# Varying an antibody Fv against MntR

The target was MntR, a transcriptional regulator from Alphaproteobacteria. The site engaged by the antibody Fv combined a largely helical surface, where glutamates surrounded a small nonpolar patch, with neighbouring strands.

Target sequence: MSDGPESQADRFSKARSERASALLEDYTELIADLTDEHGEARLVDIARAMGIAHPTAAKAVSRLKREGLATSRPYRGVFLTEAGEAMAEKARIRHALVFDLLLAIGVPKEAAELDAEGIEHHVSDETLTAFEAFLRKG

Starting Fv: VH: QVQLVQSGAEVKKPGASVKVSCKASGYTFEIFIMHWVRQAPGQGLEWMGWIFPEDDFTNYAQKVQGRVTMTADTSTSTAYMDLRSLRSDDTAVYYCARTDNPIGLDVWGQGTTVTVSS VL: DIVMTQTPLSLSVTPGQPASISCKSSQSVDPNSPFQNLYWYLQKPGQPPQLLIYEISNRFSGVPDRFSGSGSGTDFTLKISRVEAEDVGIYYCMQRHGFQRTFGQGTKVEIK

Co-folded model of the target and the binder:
Amino acid sequence: MSDGPESQADRFSKARSERASALLEDYTELIADLTDEHGEARLVDIARAMGIAHPTAAKAVSRLKREGLATSRPYRGVFLTEAGEAMAEKARIRHALVFDLLLAIGVPKEAAELDAEGIEHHVSDETLTAFEAFLRKG
Amino acid sequence: QVQLVQSGAEVKKPGASVKVSCKASGYTFEIFIMHWVRQAPGQGLEWMGWIFPEDDFTNYAQKVQGRVTMTADTSTSTAYMDLRSLRSDDTAVYYCARTDNPIGLDVWGQGTTVTVSS
Amino acid sequence: DIVMTQTPLSLSVTPGQPASISCKSSQSVDPNSPFQNLYWYLQKPGQPPQLLIYEISNRFSGVPDRFSGSGSGTDFTLKISRVEAEDVGIYYCMQRHGFQRTFGQGTKVEIK
């Protein structure tokens, strides 16, 4: 008995979930970057960097807090929890690997930067392992 | 009530492998990092590593790098620690513990005794 | 490689008397970090460890106020103002550094 293909509803639900997860990863990475650069991530800086309205950024930060990825301290900005730091670090590693692969196959730097951002959330761990093995050969 | 319940005691020979399980309940398993800490008889606590179940990202202590694999099954809320190429000095009680930042390792399992003897 | 050094390694205390445990780290805890990554744990005989103090000085839920943590930089102290029988066990400091954790070697507290 063979497994049937995924239903169309299953594929849509999966794609929607992956986009939501990708957005959480982008916010955790941004908060990590702002924290490295400024010592904290203020809501205004998050909104500016993402090109979004302050209420939209506030809702995103509230989502990160509900998911255990971020927290706030009194009179300070937004900080990643250890889980949030782990998510951000994995995203940074994935981004760098995809970017390096694109450069290695001849994509110009500016295009590689944009394309890595667009691609990175859609590669499997098996694909990333293959990318890493390819880069190690050169 | 947050609980971590670990698998039972194991007796192994040198060179074998052991896989200890840690079943979580009472919280959203996938978004809290799970740590493994061991304690040899009469010795102190030794941190072994952690796994973030949401994305399976791991970080291992240098002393066990290469011999340990930590995994998680979010469908059963269960973390696993697999230790290979066992030696007699791997005899210890193995604990799982979750972390809640900034609080730390706030919930611990009951411990799993692993004995490695010829 | 971070090293956490506890002193003394063993402490025998008359009930009702104070106790003090020192923890020295080879890597400083950054005071400007949003998280003060120094912790204390107690392991009572036959039990798993339990969290006592987080972020240097904050008592975990249910921990009596006779326990207090202090310190900065590389030097940290756990104090028990009046030791009780239930306080018997091994006390560990621990530092988080990046994604790693390092425990001190432990201090055994006993009642005379």
């Amino acid at each position: 008995m063979s497994d049937g293909p995924e239903s169309q509803a299953d594929r849509f639900s999966k794609a929607r979930s992956e986009r939501a997860s990708a957005l959480l990863e982008d916010y955790t990475e941004l908060i990590a970057d702002l924290t490295d650069e400024h010592g904290e991530a203020r809501l205004v800086d998050i909104a500016r960097a993402m090109g979004i309205a302050h209420p939209t950024a506030a809702k995103a930060v509230s989502r990160l807090k509900r998911e255990g990825l971020a927290t706030s301290r009194p009179y300070r900005g937004v900080f990643l929890t250890e889980a949030g730091e782990a998510m951000a670090e994995k995203a940074r590693i994935r981004h760098a690997l995809v970017f390096d692969l694109l450069l290695a196959i001849g994509v110009p730097k500016e295009a590689a930067e944009l394309d890595a951002e667009g691609i990175e959330h859609h590669v499997s761990d098996e694909t990333l392992t293959a990318f890493e093995a390819f880069l190690r050969k050169g | 009530q947050v609980q971590l319940v670990q698998s039972g005691a194991e007796v192994k020979k040198p060179g074998a492998s052991v896989k200890v399980s840690c079943k979580a309940s009472g919280y959203t398993f996938e978004i809290f990092i799970m740590h493994w800490v061991r304690q040899a008889p009469g010795q102190g606590l030794e941190w072994m590593g952690w796994i973030f179940p949401e994305d399976d990202f791991t970080n291992y202590a240098q002393k066990v790098q290469g011999r340990v694999t930590m995994t998680a099954d979010t469908s059963t809320s269960t973390a696993y620690m697999d230790l290979r190429s066992l030696r007699s000095d791997d005899t210890a009680v193995y604990y799982c513990a979750r972390t809640d930042n900034p609080i730390g390792l706030d919930v611990w399992g009951q411990g799993t005794t692993v004995t490695v003897s010829s | 490689d971070i090293v956490m050094t506890q002193t003394p390694l063993s402490l025998s205390v008359t009930p009702g008397q104070p106790a003090s445990i020192s923890c020295k780290s080879s890597q400083s805890v950054d005071p400007n970090s949003p998280f003060q990554n120094l912790y204390w744990y107690l392991q009572k005989p036959g039990q798993p460890p339990q969290l006592l103090i987080y972020e240097i000085s904050n008592r975990f839920s249910g921990v009596p106020d006779r326990f207090s943590g202090s310190g900065s930089g590389t030097d940290f102290t756990l104090k028990i103002s009046r030791v009780e029988a239930e306080d018997v066990g091994i006390y560990y400091c621990m530092q988080r550094h990046g994604f790693q954790r390092t425990f001190g070697q432990g201090t055994k507290v006993e009642i005379k």

All structures and changes in binding described here were predicted, and none was measured. Residues are numbered sequentially along each chain, without an antibody numbering scheme.

At the start, heavy-chain CDR-H2 lay along the target helix carrying Ala86 and Lys90, while light-chain CDR-L1 covered the strands around the target's Phe79. Light-chain Arg96 and Arg101 both formed salt bridges with the target's Glu82. Each step made one change to the current lead, the best design up to that point.

## Step 1: light-chain F35E

The predicted change in binding for light-chain F35E was a large decrease. Phe35, in CDR-L1, had rested against the target's Thr71 and Phe79. The variant could not be placed reliably on the target, so its contacts were unknown. Trading an aromatic ring for a charged group probably removed important nonpolar packing. The starting design remained the current lead.

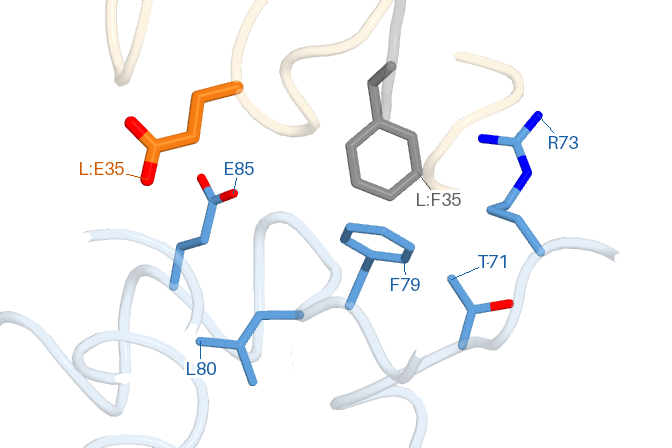
Light-chain F35E, overlaid on the earlier design's pose, with the old side chain gray, the new one orange and target Thr71, Arg73, Phe79, Leu80 and Glu85 blue. Here and below, any dashes link polar atoms that lie close in one sampled model; the text counts only contacts that most of the models share.

## Step 2: heavy-chain I31K

The computed verdict on heavy-chain I31K was favorable. Ile31, in CDR-H1, had touched the target's Glu67 without offering anything to its charge. Lysine kept that contact and added a salt bridge, the likely source of the gain: its long side chain can lie against a neighbour while presenting a positive tip. This variant became the current lead.

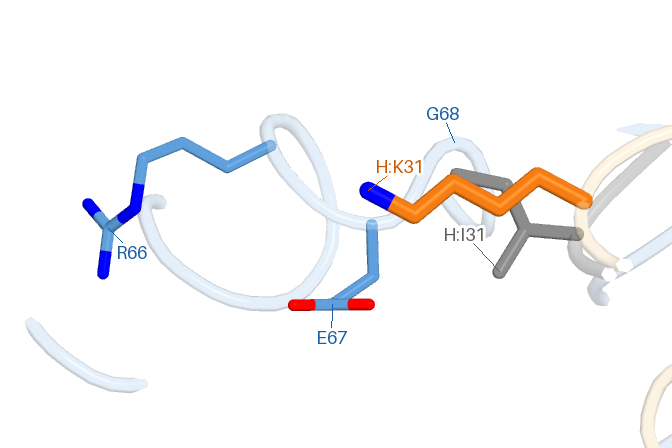
Heavy-chain I31K with target Arg66, Glu67 and Gly68.

## Step 3: heavy-chain E54L

Heavy-chain E54L was a predicted improvement on the current lead. This CDR-H2 position only grazed the target's Met87, both before and after. Elsewhere, heavy-chain Asn101 gained a hydrogen bond to the backbone of the target's Glu82, and light-chain Arg96 gained salt bridging to that glutamate. Removing a negative charge facing an acidic site may have helped, although the direct contact explained little. The change was carried forward alongside I31K.

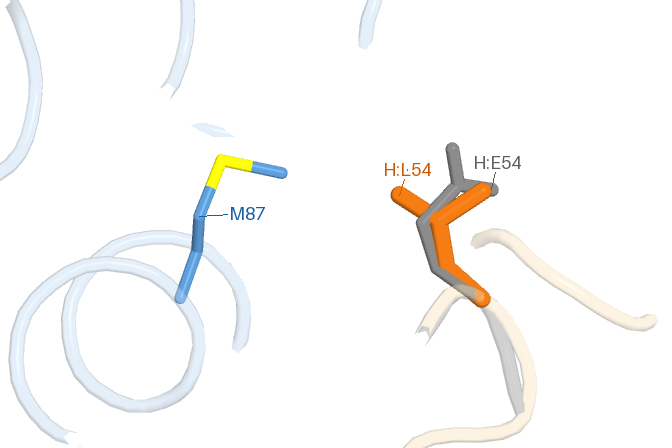
Heavy-chain E54L with target Met87.

## Step 4: light-chain F99N

Modelled binding after light-chain F99N was far worse than that of the current lead. Phe99, in CDR-L3, had spread across the target's Glu82, Glu85, Ala86 and Glu89, whereas asparagine offered only a hydrogen bond to Glu89. New hydrogen bonds from heavy-chain His35 and Thr99 to the target's Glu82 did not compensate. Broad coverage of the helix apparently mattered more than these polar contacts, and Phe99 stayed.

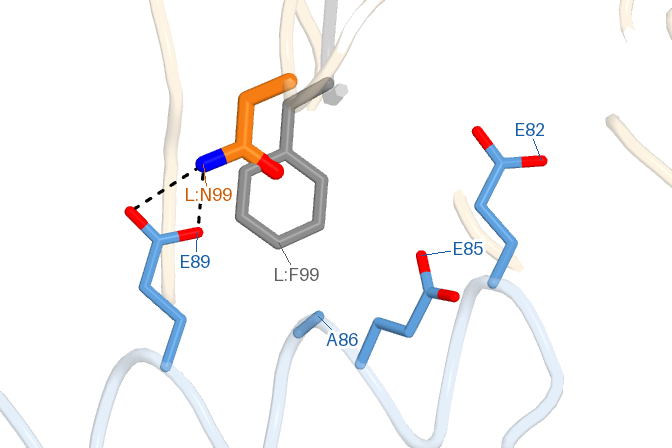
Light-chain F99N with target Glu82, Glu85, Ala86 and Glu89.

## Step 5: heavy-chain N101D

The expected effect of heavy-chain N101D on affinity was detrimental. Asn101, in CDR-H3, had sat against the target's Thr81 and hydrogen-bonded to the backbone of Glu82. Aspartate preserved both interactions and also pressed against Glu82, bringing like charges together. Because asparagine and aspartate are so similar in shape, repulsion was a plausible cause. The change was dropped.

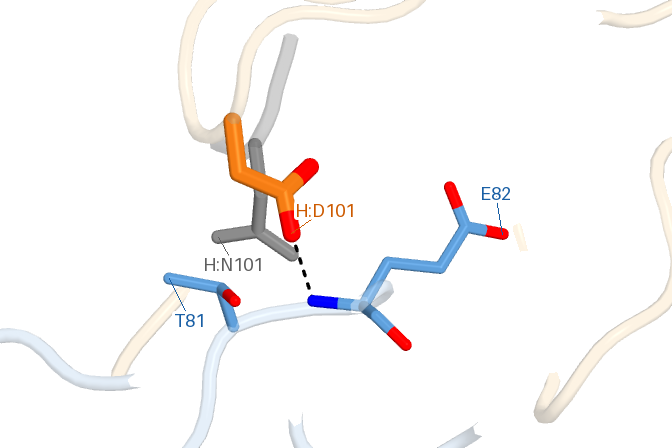
Heavy-chain N101D with target Thr81 and Glu82.

## Step 6: heavy-chain K31R

Essentially no change in binding was predicted for heavy-chain K31R. Arginine reproduced lysine's packing and salt bridge with the target's Glu67, suggesting that either positive group could serve. Heavy-chain Ile33 and Phe52 lost contact with the target's Ala83 and Ala86, respectively, at no evident net cost. The current lead kept Lys31.

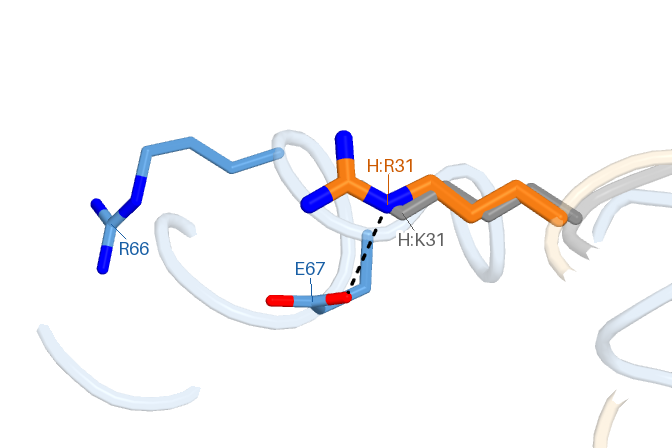
Heavy-chain K31R with target Arg66 and Glu67.

## Step 7: heavy-chain F57Y

The heavy-chain F57Y variant was judged inconsequential in the predictions. Either ring at this CDR-H2 position covered the target's Ala86, Glu89, Lys90 and Ile93, and tyrosine's hydroxyl added no hydrogen bond to the target. Heavy-chain Asn101 lost its hydrogen bond to the target's Glu82 backbone, a hint that this bond alone was not decisive. Phe57 was retained.

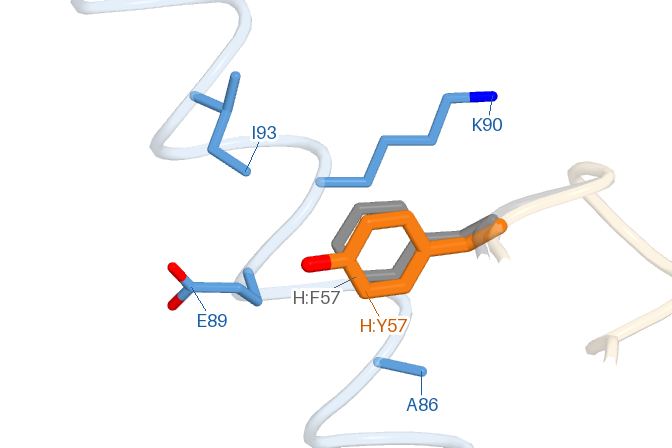
Heavy-chain F57Y with target Ala86, Glu89, Lys90 and Ile93.

## Step 8: heavy-chain N101P

Heavy-chain N101P was a computed regression from the current lead. Proline only brushed the target's Thr81 and Glu82, giving up asparagine's packing and hydrogen bond, and its ring may also have constrained the loop. Together with N101D, this suggested that the position favored close polar contact without a negative charge. Asn101 stayed.

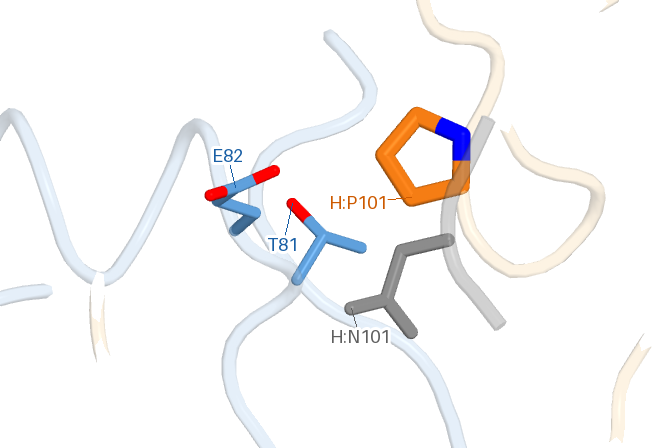
Heavy-chain N101P with target Thr81 and Glu82.

## Step 9: light-chain P34F

Predicted binding after light-chain P34F fell far below that of the current lead. Pro34, in CDR-L1, had leaned on the target's Phe79 and made a backbone hydrogen bond to Arg73. Phenylalanine kept both and added packing against the target's Thr71, Ser72, Arg73 and Arg76, while light-chain Phe35 lost contact with Arg73.

The contacts alone did not explain so large a loss. Proline's rigidity may have held the loop in shape, or the larger ring may have crowded its neighbour. The change was discarded.

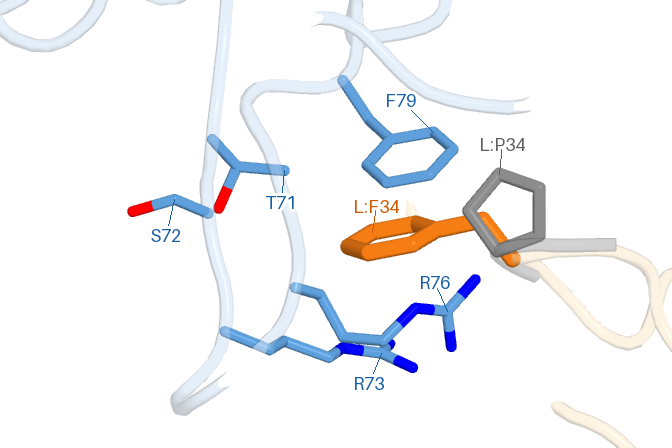
Light-chain P34F with target Thr71, Ser72, Arg73, Arg76 and Phe79.

## Step 10: light-chain N32W

Light-chain N32W had a detrimental effect on modelled affinity. This CDR-L1 position kept its backbone hydrogen bond to the target's Arg76, and heavy-chain Thr99 gained a hydrogen bond to the target's Glu82. Neither observation accounted for the decline. Tryptophan found no new packing on the target, so its bulk perhaps just burdened the loop. Asn32 was kept.

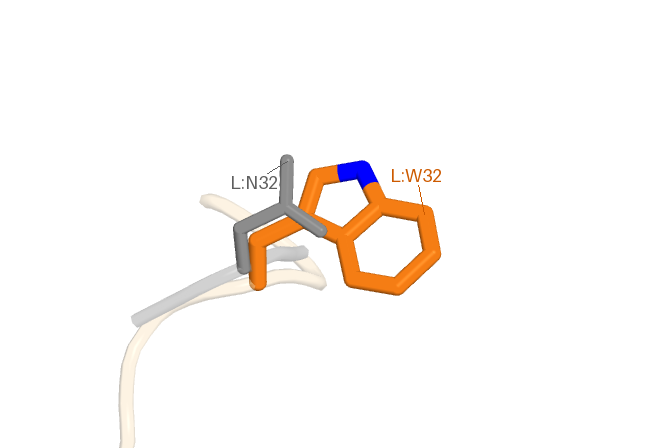
Light-chain N32W, with no target residue near enough to be drawn.

## Step 11: heavy-chain D55I

The predicted change in binding for heavy-chain D55I was an increase. Asp55, in CDR-H2, had met the target's Lys90 through packing and a backbone hydrogen bond, without forming a salt bridge. Isoleucine preserved both interactions and also reached the target's Ala86 and Met87, a nonpolar patch that probably suited its branched hydrocarbon side chain.

Elsewhere, heavy-chain Trp50 gained a hydrogen bond to the target's Glu82, while heavy-chain Lys31 and Phe52 lost packing against the target's Glu67 and Ala86, respectively. D55I joined I31K and E54L in the current lead.

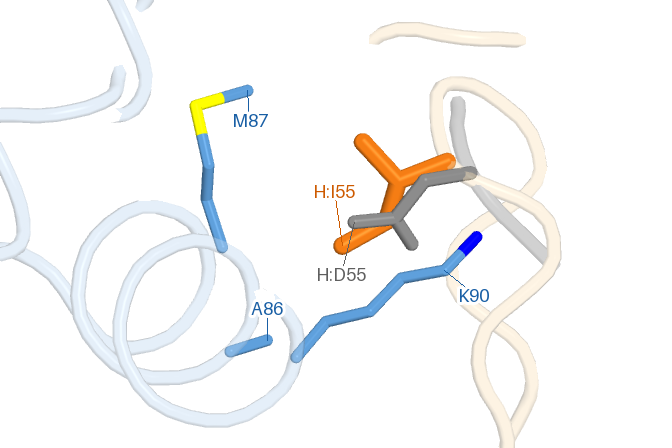
Heavy-chain D55I with target Ala86, Met87 and Lys90.

## Step 12: heavy-chain P102D

The computed verdict on heavy-chain P102D was neutral. Pro102, in CDR-H3, had scarcely reached the target's Arg73. Aspartate instead settled against the target's Thr81 and Glu82 and hydrogen-bonded to the Glu82 backbone, while heavy-chain Asn101 lost its corresponding contacts. The interactions had largely passed between neighbours, and any gain may have been offset by the negative charge close to Glu82. Pro102 stayed.

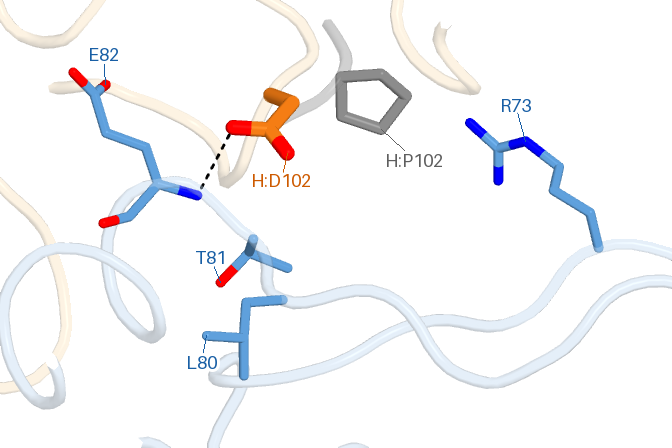
Heavy-chain P102D with target Arg73, Leu80, Thr81 and Glu82.

## Step 13: heavy-chain K31R

Heavy-chain K31R, now made with Ile55 present, brought no appreciable predicted change from the current lead. Lysine and arginine each formed the salt bridge to the target's Glu67, although heavy-chain Trp50 lost its hydrogen bond to the target's Glu82 in the variant. Charge again seemed more important than the group carrying it, and Lys31 remained.

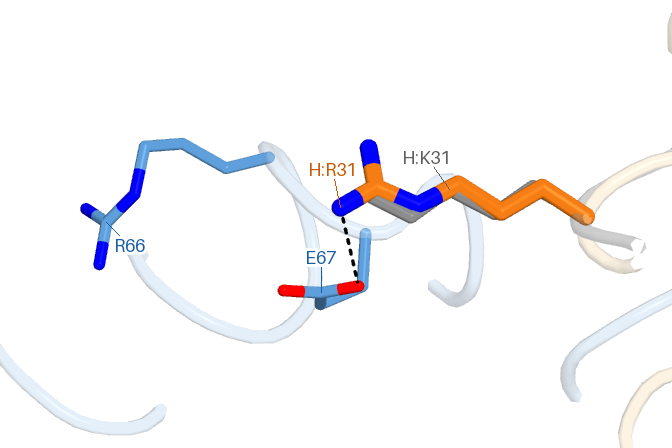
Heavy-chain K31R with target Arg66 and Glu67.

## Step 14: heavy-chain F57Y

Modelled binding after heavy-chain F57Y, also with Ile55 present, was on par with that of the current lead. Tyrosine matched phenylalanine's contacts with the target's Ala86, Glu89, Lys90 and Ile93, so their shared ring appeared to do the work. The change was not adopted.

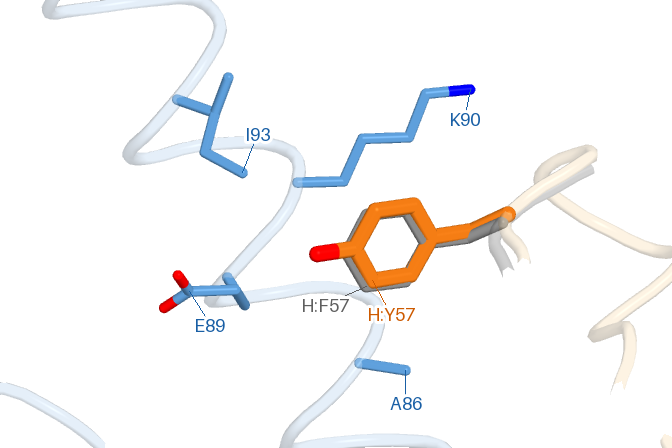
Heavy-chain F57Y with target Ala86, Glu89, Lys90 and Ile93.

## Step 15: heavy-chain D56S

Little or no effect on affinity was expected from heavy-chain D56S. Asp56, in CDR-H2, had only skimmed the target's Lys90, and serine made similarly faint contact with the target's Lys90 and Asp125. The position was probably too peripheral for this change to matter. Asp56 stayed.

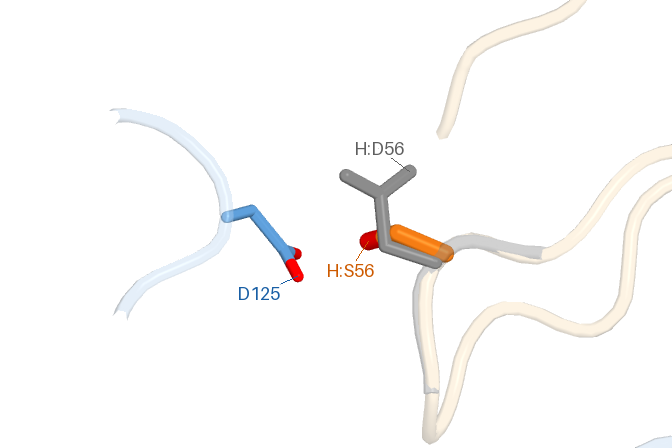
Heavy-chain D56S with target Asp125.

## The design carrying heavy-chain I31K, E54L and D55I

The best design overall combined these heavy-chain changes with the original light chain, and it was predicted to bind far better than the start. Its interface was modelled with confidence.

Final Fv: VH: QVQLVQSGAEVKKPGASVKVSCKASGYTFEKFIMHWVRQAPGQGLEWMGWIFPLIDFTNYAQKVQGRVTMTADTSTSTAYMDLRSLRSDDTAVYYCARTDNPIGLDVWGQGTTVTVSS VL: DIVMTQTPLSLSVTPGQPASISCKSSQSVDPNSPFQNLYWYLQKPGQPPQLLIYEISNRFSGVPDRFSGSGSGTDFTLKISRVEAEDVGIYYCMQRHGFQRTFGQGTKVEIK

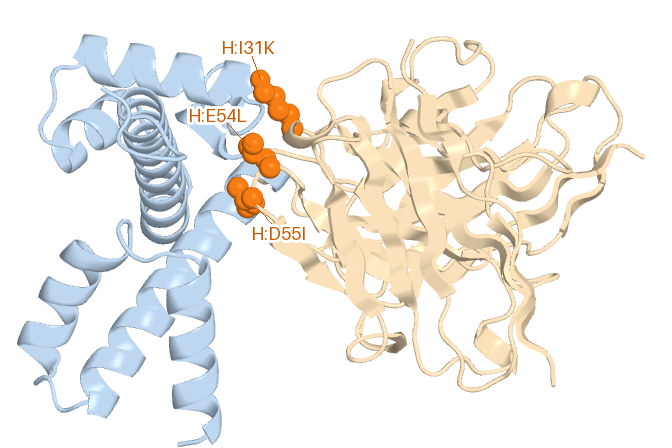
The whole final complex, with the target pale blue, the binder pale orange and the side chains that differ from the start as orange spheres.

## What MntR wanted from a binder

Along the target helix from Glu82 to Ile93, the predictions favored broad nonpolar coverage: phenylalanine at light-chain 99, phenylalanine or tyrosine at heavy-chain 57, and aliphatic side chains in place of acids at heavy-chain 54 and 55. Heavy-chain Ile33, Trp50 and Phe52 added packing but were never varied. Over the strands, the predictions favored light-chain Pro34 beside an aromatic Phe35, with the compact Asn32 nearby.

For polar contacts, they favored a positive side chain at heavy-chain 31, facing the target's Glu67, and a neutral asparagine at heavy-chain 101, beside the target's Thr81 and Glu82. The final model also paired light-chain Arg96 with the target's Glu82 and Glu85, light-chain Arg101 with Glu82, and light-chain Glu55 with the target's Arg73, though no step changed those binder residues.

The predictions argued most strongly against replacing light-chain Phe35 or Phe99 with a smaller charged or polar residue, or light-chain Pro34 with a bulky ring. They also disfavored tryptophan at light-chain 32 and aspartate or proline at heavy-chain 101.